# Nanobody substitutions against ADP-ribosylation/crystallin J1

The target is ADP-ribosylation/crystallin J1 from Caulobacter.

Target sequence: MTSVTLYQPVGLEELQAIKASDWRAFPPHDIEQPVFRPVTSEAFAAQLARDWNAAHTTYRRGYVVQFAVSKTFLDAYENKVSGTPGHEEYWIPSEDLSLLNAAIQGQIAVAGTFAGHDAEYRKLNETHA

Starting nanobody, numbered sequentially along the chain: QVQLVESGGGLVQAGGSLRLSCAASGFIDRVWRMEWYRQAPGKEREGVAYIYRYGHGTRYADSVKGRFTISRDNAKNTVYLQMNSLKPEDTAVYYCNVNVLDFAGRSYGYWGQGTQVTVSA

Here is the predicted structure of the unmutated complex.
């Protein structure tokens, strides 16, 4: 069984919901957010988390989580390339989020964090704690 | 801004077929879903079918399942509706609608002008 590792920038509230799921599921999206957009590069996810955190977060923290998903599931969703190498993403309609969650292999893990919009990205490798 | 041009409507006898096309232009990079709607005289506009621009998802109204097929050509930014086994009750103005994500991840729809389909008994 082949899996693909994807990355998702999240804020603290989303991270707490992921933790509450025993690290197995992304929470339901806001109805104003109809597409879930994980990316194939940790570096790109880190930049999105930094930019998002700098603009929006109540806690001024950004996180990048990583997860493995079955390639069979993911083949139904062609990745979207933005024209910049390394900026590949998948666009998964939020109505399919329960299917995505069921296709995650193992647990969602924290790949890195930002302490605030002025802080540098800290790559973590303690996802097995 | 997205501009939509529908074509392929017309008059056809019951049991016949038509193929509708909807070509999108403008800021189309962030289109994520493409749809056909229809509105018969005196009725509310109803969804007919949709297709995701990326991925495999399609959905059909029960009244058209097995007779209509939605498809896309992403290279031409065009969505199609193949309508087979047409019935008089399929008579309506057919509208293309595309859904576009803004940078915050919210979706907005853009509508075409519509194309008339008339199915005679």
């Amino acid at each position: 069984m082949t899996s693909v590792t994807l990355y998702q920038p999240v804020g603290l509230e989303e991270l707490q919901a992921i933790k509450a799921s025993d690290w197995r599921a992304f929470p339901p999206h806001d109805i104003e957010q109809p597409v879930f957009r994980p990316v194939t590069s940790e570096a790109f996810a880190a930049q999105l988390a930094r930019d998002w955190n700098a603009a929006h977060t109540t806690y001024r923290r950004g996180y990048v989580v990583q997860f493995a998903v079955s390639k069979t599931f993911l083949d139904a969703y062609e990745n979207k390339v933005s024209g910049t190498p390394g900026h590949e993403e998948y666009w998964i309609p939020s109505e399919d989020l329960s299917l995505l969650n069921a296709a995650i292999q193992g647990q969602i893990a924290v790949a890195g964090t930002f302490a605030g919009h002025d802080a540098e990205y800290r790559k973590l490798n303690e996802t097995h704690a | 801004q997205v501009q939509l041009v529908e074509s392929g409507g017309g008059l056809v006898q019951a049991g016949g077929s038509l193929r509708l096309s909807c070509a999108a232009s403008g800021f189309i990079d962030r289109v994520w879903r493409m749809e056909w709607y229809r509105q018969a005289p005196g009725k509310e506009r109803e969804g007919v079918a949709y297709i995701y621009r990326y991925g495999h998802g399609t959905r059909y109204a029960d009244s058209v399942k097995g007779r209509f097929t939605i498809s896309r050509d992403n290279a031409k930014n065009t969505v199609y509706l193949q309508m087979n086994s047409l019935k008089p009750e399929d008579t309506a103005v057919y509208y293309c609608n595309v859904n576009v994500l803004d940078f915050a991840g919210r979706s907005y729809g853009y509508w075409g002008q519509g194309t008339q389909v008339t199915v005679s008994a």

All structures and binding changes here are computed predictions, and none has been checked by measurement.

## 1. R30I and G55N

Binder R30, in CDR1, packs against target W91 near the like-charged R37. Binder G55, in CDR2, grazes target A76, Y77 and E78. Swapping in R30I and G55N is predicted to leave a far weaker binder. No reliable pose emerges, and the starting design remains the template, the best design so far.

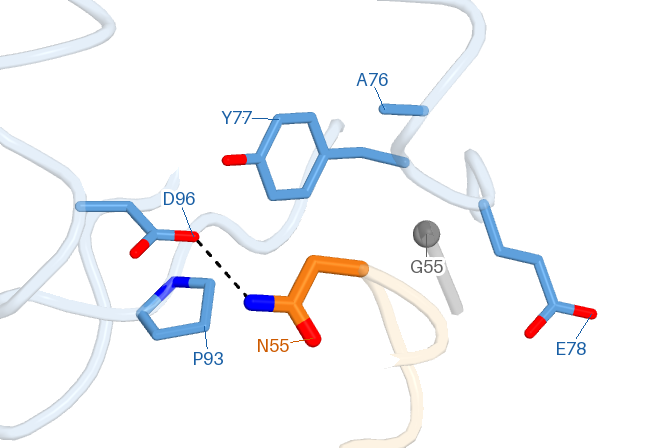
G55N near target A76, Y77 and E78, with the old side chain gray, the new one orange and target residues blue. The close-ups each come from a single predicted structure, whose polar contacts are dashed; the description keeps to bonds found in a majority of the models.

## 2. R30Y, Y54M and G105Y

Alongside R30, this variant changes binder Y54, which brushes target K80 and W91, and G105 in CDR3, which skims target E32, Q33, P34 and R37. Predicted binding suffers badly. Without a dependable complex, we cannot tell the substitutions' effects apart.

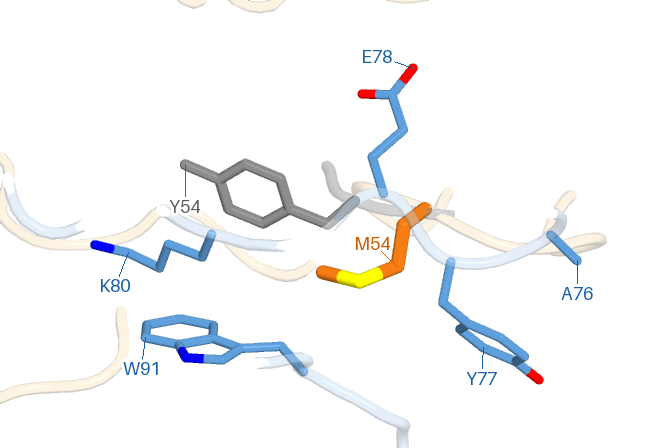
Y54M laid onto the template's pose, near target E78, K80 and W91.

## 3. Y54Q, R106H and S107L

Binder Y54 lightly touches target K80 and W91, while R106 rests on target E32 and S107 on target P34. The triple mutant should bind far less avidly than the template. Its placement is uncertain, so contacts offer no explanation.

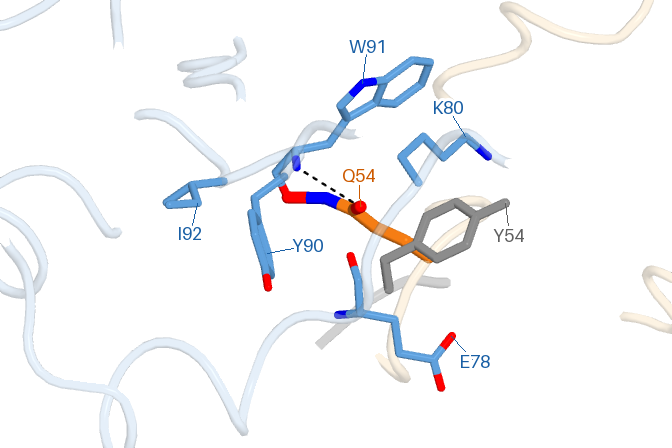
Y54Q near target E78, K80 and W91.

## 4. G55N and L101Y

Binder G55 lies beside target A76 to E78, and L101 sits against the hydrophobic patch of target P34, V35 and W91. What this pair does in the model is sharply reduce binding. No convincing pose forms. Tyrosine may crowd the patch, but G55N could also be responsible.

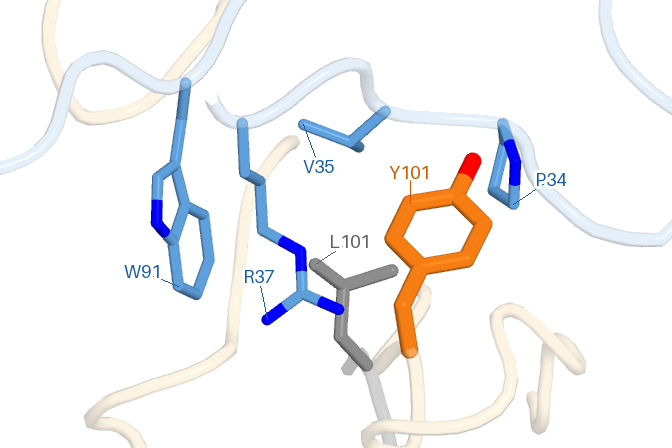
L101Y laid onto the template's pose, near target P34, V35 and W91.

## 5. R30I

Now binder R30, against target W91 and near R37, changes alone. Swapping in isoleucine is expected to leave a much weaker binder. The pose is again unreliable, so R30I could by itself account for variant 1. Arginine's long side chain lying against the tryptophan ring may be worth more than the charge repulsion costs.

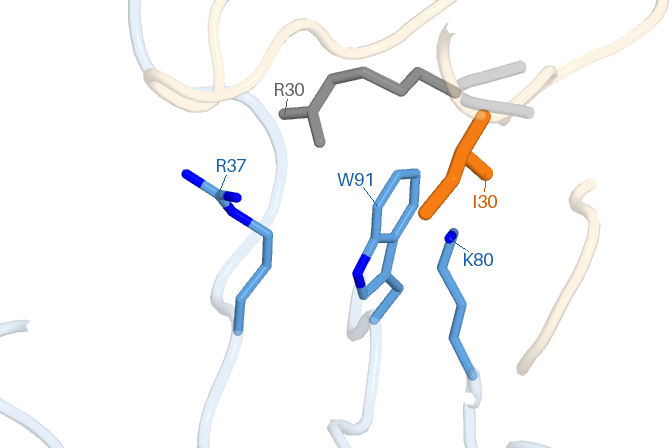
R30I laid onto the template's pose, near target R37, K80 and W91.

## 6. D29E, G55E and L101I

Binder D29 has no steady partner, G55 grazes target A76 to E78, and L101 covers target P34, V35 and W91. With these substitutions, predicted binding falls steeply. No trustworthy pose results. Glutamate near target E78 might be repelled, or isoleucine's branching might fit the patch poorly.

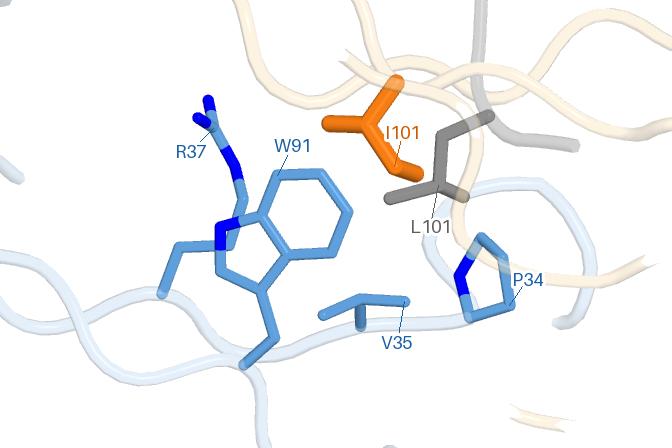
L101I near target P34, V35 and W91.

## 7. D29N

Binder D29, which has no lasting target contact, loses its charge. The D29N mutant should bind about as the template does. N29 packs against target V81, and binder Y52 against target E95. However, binder H56 loses its backbone hydrogen bond to target A76, and R106 and S107 lose their packing. These changes appear to cancel, and the template stays.

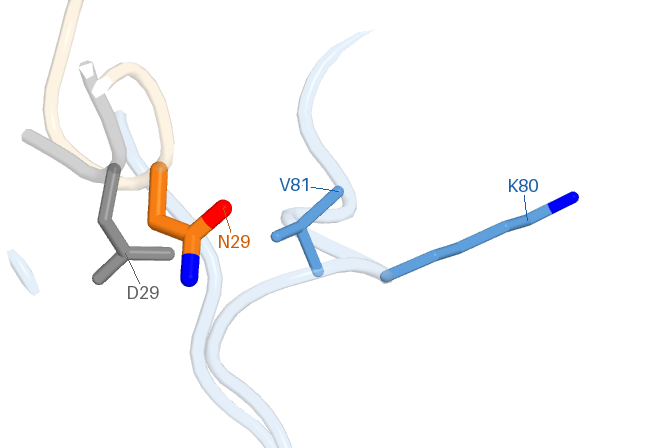
D29N near target K80 and V81.

## 8. D29E

The same unpartnered binder aspartate is lengthened. What D29E does, basically, is leave predicted binding as it was, so it is not kept. E29 gains a backbone hydrogen bond with target K80, and binder Y54 packs on target E78. This tolerance shifts suspicion in variant 6 toward G55E or L101I.

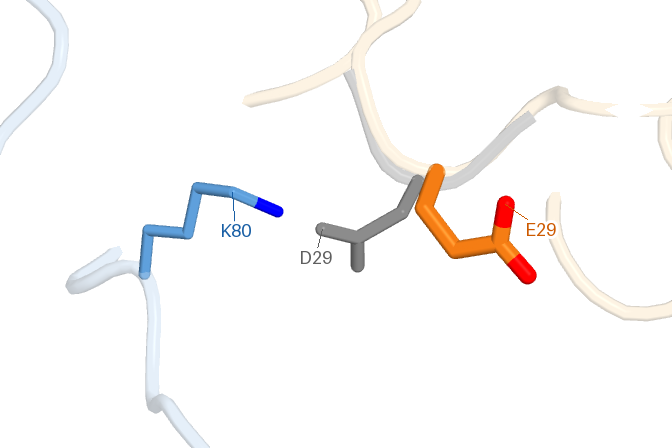
D29E near target K80.

## 9. Y54R

Binder Y54 makes only glancing contact with target K80 and W91. Swapping in Y54R is predicted to give a stronger binder, which becomes the template. R54 packs against target Y77 and E78, where a long, positive side chain plausibly suits the acidic surroundings.

The neighbors adjust. Binder G55 takes over from H56 the backbone bond to target A76, and D29 gains a backbone hydrogen bond with target K80. The gain comes despite binder R53 approaching the like-charged K80, and L101 and R106 easing off target P34 and E32.

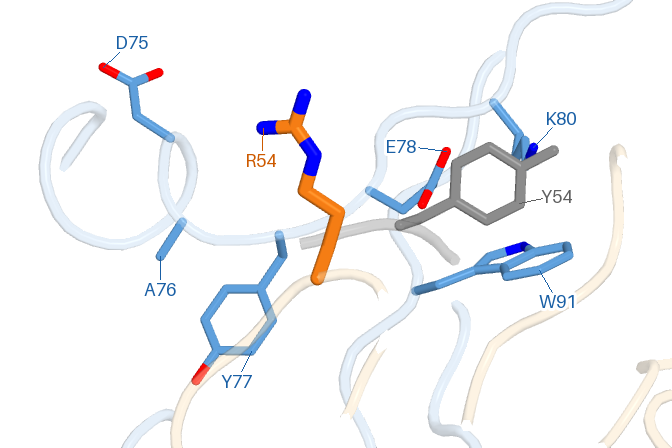
Y54R near target Y77, E78, K80 and W91.

## 10. Y52H and R54Y

Binder Y52 packs on target P93 and hydrogen-bonds to E95, while R54 lies against target Y77 and E78. Predicted binding is essentially unaffected, and the template stands. H52 preserves tyrosine's contacts and also packs on E95, so the smaller polar ring seems adequate here. Y54 retains only Y77. Binder D29 loses its links to target K80, but R53 no longer sits near that like charge.

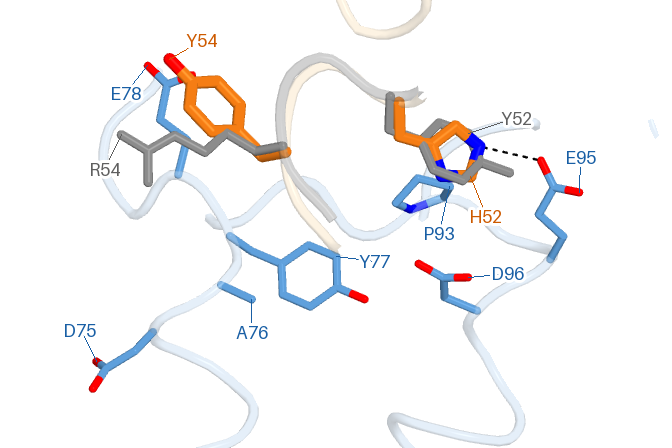
R54Y and Y52H near target Y77, E78, P93 and E95.

## 11. R54V, G105H and R106A

Binder R54 rests on target Y77 and E78, G105 skims target E32 to P34 and R37, and R106 just reaches E32. This mutant should bind much less avidly than the template. It has no credible pose. Valine may be too short to replace arginine's packing, though no substitution is isolated.

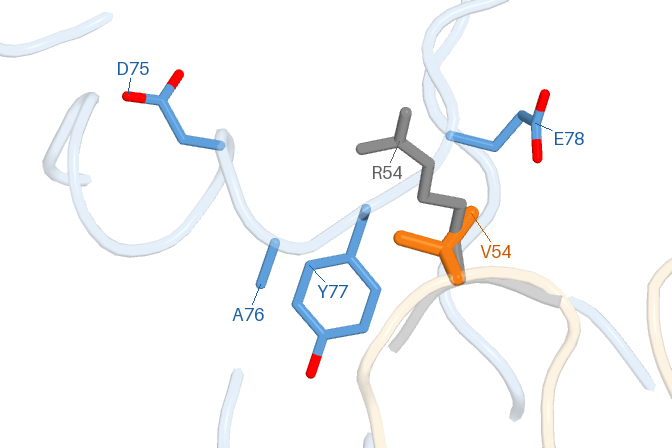
R54V laid onto the template's pose, near target Y77 and E78.

## 12. R54Y and G105D

Binder R54, on target Y77 and E78, reverts to tyrosine, and G105, close to target R37, becomes aspartate. What the pair does is boost predicted binding, making this the template. D105 forms a salt bridge with R37. Y54 packs on target K80 and W91 and bonds backbone to backbone with E78. Binder framework residue R72 pairs with target E78, Y52 hydrogen-bonds to target D96, and H56 regains the bond to target A76 from G55.

This variant differs from the start only by G105D, so the aspartate earns the gain over that design, probably by complementing R37's charge.

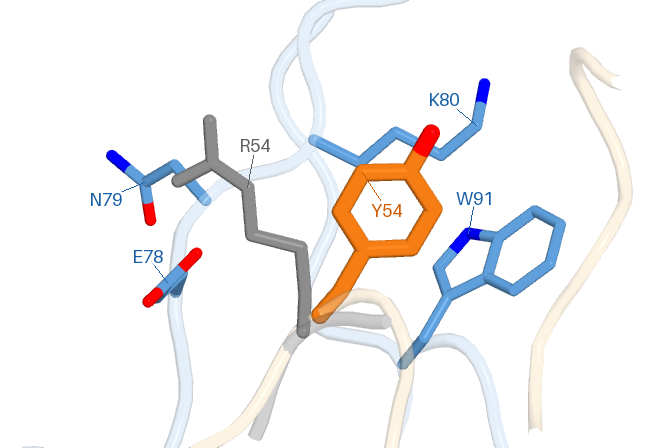
R54Y near target E78, K80 and W91, with the old binder laid onto the new pose.

## 13. Y52H and R106K

Binder Y52 now packs on target Y77, P93 and D96 and hydrogen-bonds to E95 and D96. Binder R106 lies on target E32. Swapping in Y52H and R106K is expected to leave a weaker binder, so the template holds. H52 keeps only P93, and K106 scarcely reaches E32. The lost hydrogen bonds may matter, since histidine kept the bond to E95 in variant 10.

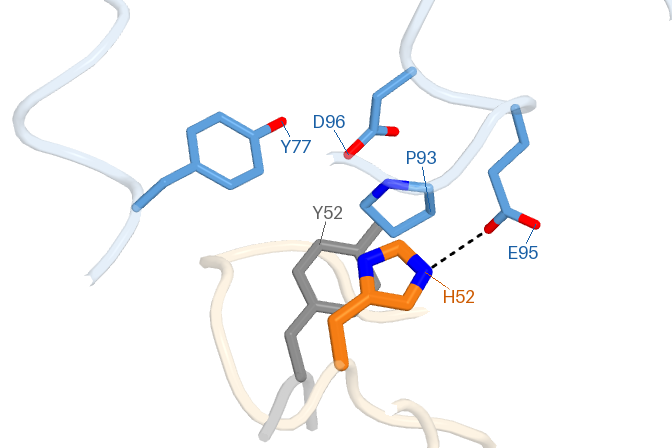
Y52H near target Y77, P93, E95 and D96.

## 14. Y52H, G55K and R106K

Binder Y52, at target Y77, P93, E95 and D96, and R106, at target E32, change as before. So does G55, which grazes target A76 to E78, becoming lysine. Predicted binding improves, and all three substitutions enter the template. K55 packs on target Y77 and P93 and forms a salt bridge with D96. H52 touches only P93, and K106 pairs with E32, while binder W32 leaves P93 and Y50 loses its bond to E95.

Only G55K separates this variant from variant 13. Lysine seems to take over surface that Y52 covered, adding a complementary charge.

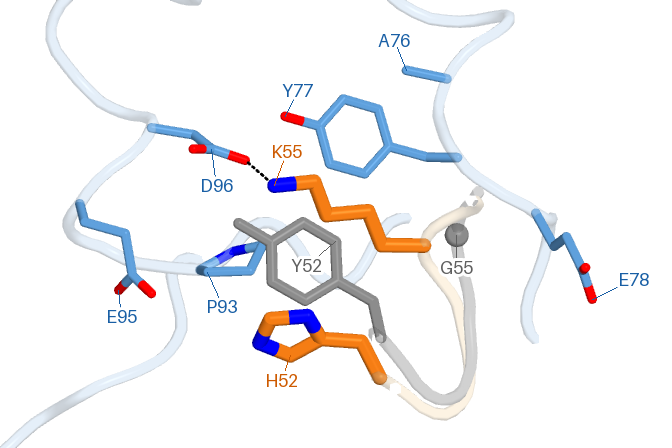
Y52H and G55K near target Y77, P93, E95 and D96.

## 15. H52Y and Y54S

Binder H52 sits on target P93, and Y54 packs on target K80 and W91 with a backbone bond to E78. The double mutant should bind far less avidly than the template. No reliable pose appears. Serine may give up too much packing, or the restored tyrosine may compete with binder K55 for space.

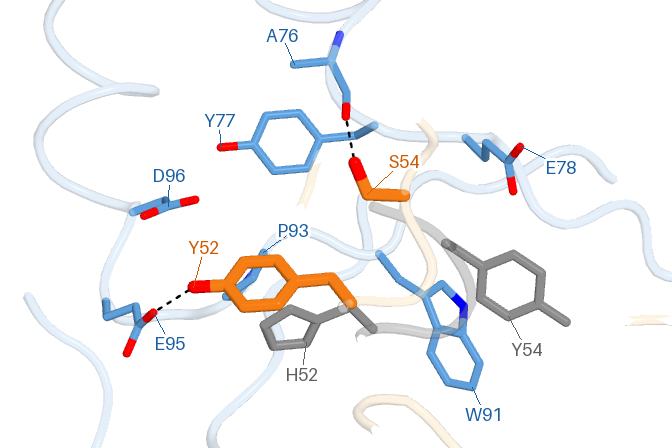
Y54S and H52Y near target E78, W91, P93 and D96.

## 16. V31A, F103I and S107T

Binder V31 brushes target W91, F103 brushes target W52 and H56, and S107 packs on target P34. What these substitutions do is reduce predicted binding, so they are dropped. A31 still grazes W91, I103 grazes only W52, and T107 stays on P34. Such small contact changes do not explain the decline.

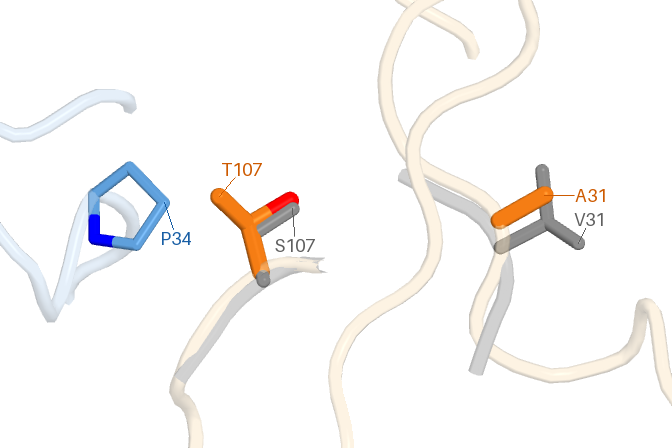
S107T and V31A, with target P34 drawn.

## 17. V31F

Binder V31, in faint contact with target W91, becomes an aromatic residue. Swapping in V31F is predicted to leave a far weaker binder. F31 still only grazes W91, and binder D29 loses its salt bridge with target K80. The bulky ring may disturb CDR1, but the contacts hardly explain so large a drop.

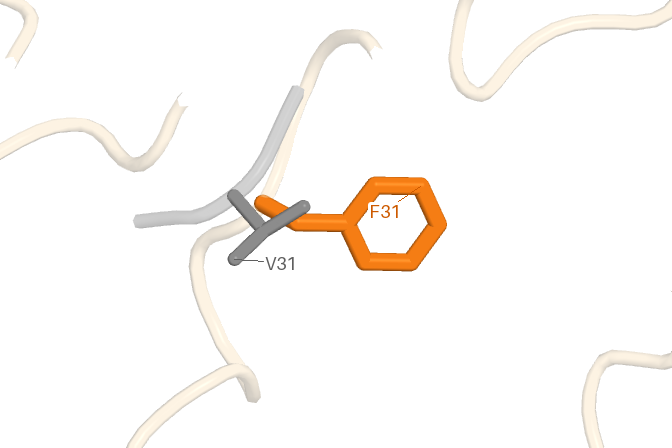
V31F, with no target residue close enough to be drawn.

## What the target wants

The best design is variant 14, carrying Y52H, G55K, G105D and R106K. It has a confidently modelled interface and is predicted to bind far better than the start.

Final sequence: QVQLVESGGGLVQAGGSLRLSCAASGFIDRVWRMEWYRQAPGKEREGVAYIHRYKHGTRYADSVKGRFTISRDNAKNTVYLQMNSLKPEDTAVYYCNVNVLDFADKSYGYWGQGTQVTVSA

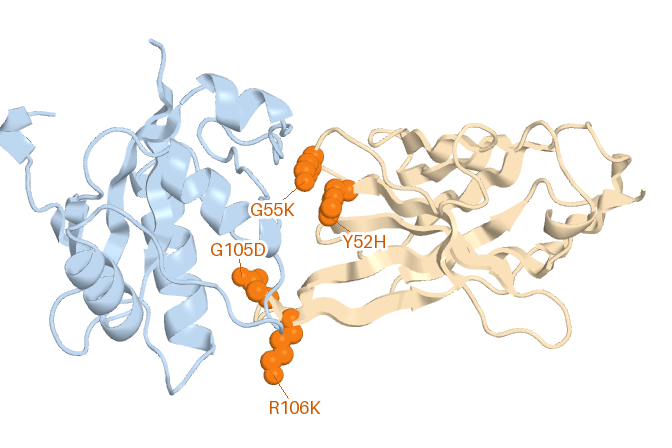
The final complex, with the target pale blue, the binder pale orange and side chains that differ from the start as orange spheres.

The predictions favor a hydrophobic center ringed by complementary charges. Binder W32 and L101 cover target P34, V35 and W91, with R30 and Y54 also against W91 and S107 on P34. Around them, the best-supported gains are aspartate at binder 105, facing target R37, and lysine at 55, facing target D96, though that lysine was tested only alongside H52 and K106. Binder D29, R72 and K106 add salt bridges to target K80, E78 and E32.

The models favor a large side chain at binder 54, tyrosine or arginine, and a polar ring at 52 against target P93. They disfavor isoleucine at 30 and phenylalanine at 31, each very costly alone. Replacing L101, or placing asparagine or glutamate at 55, also warrants caution, although those substitutions fared poorly only in combinations.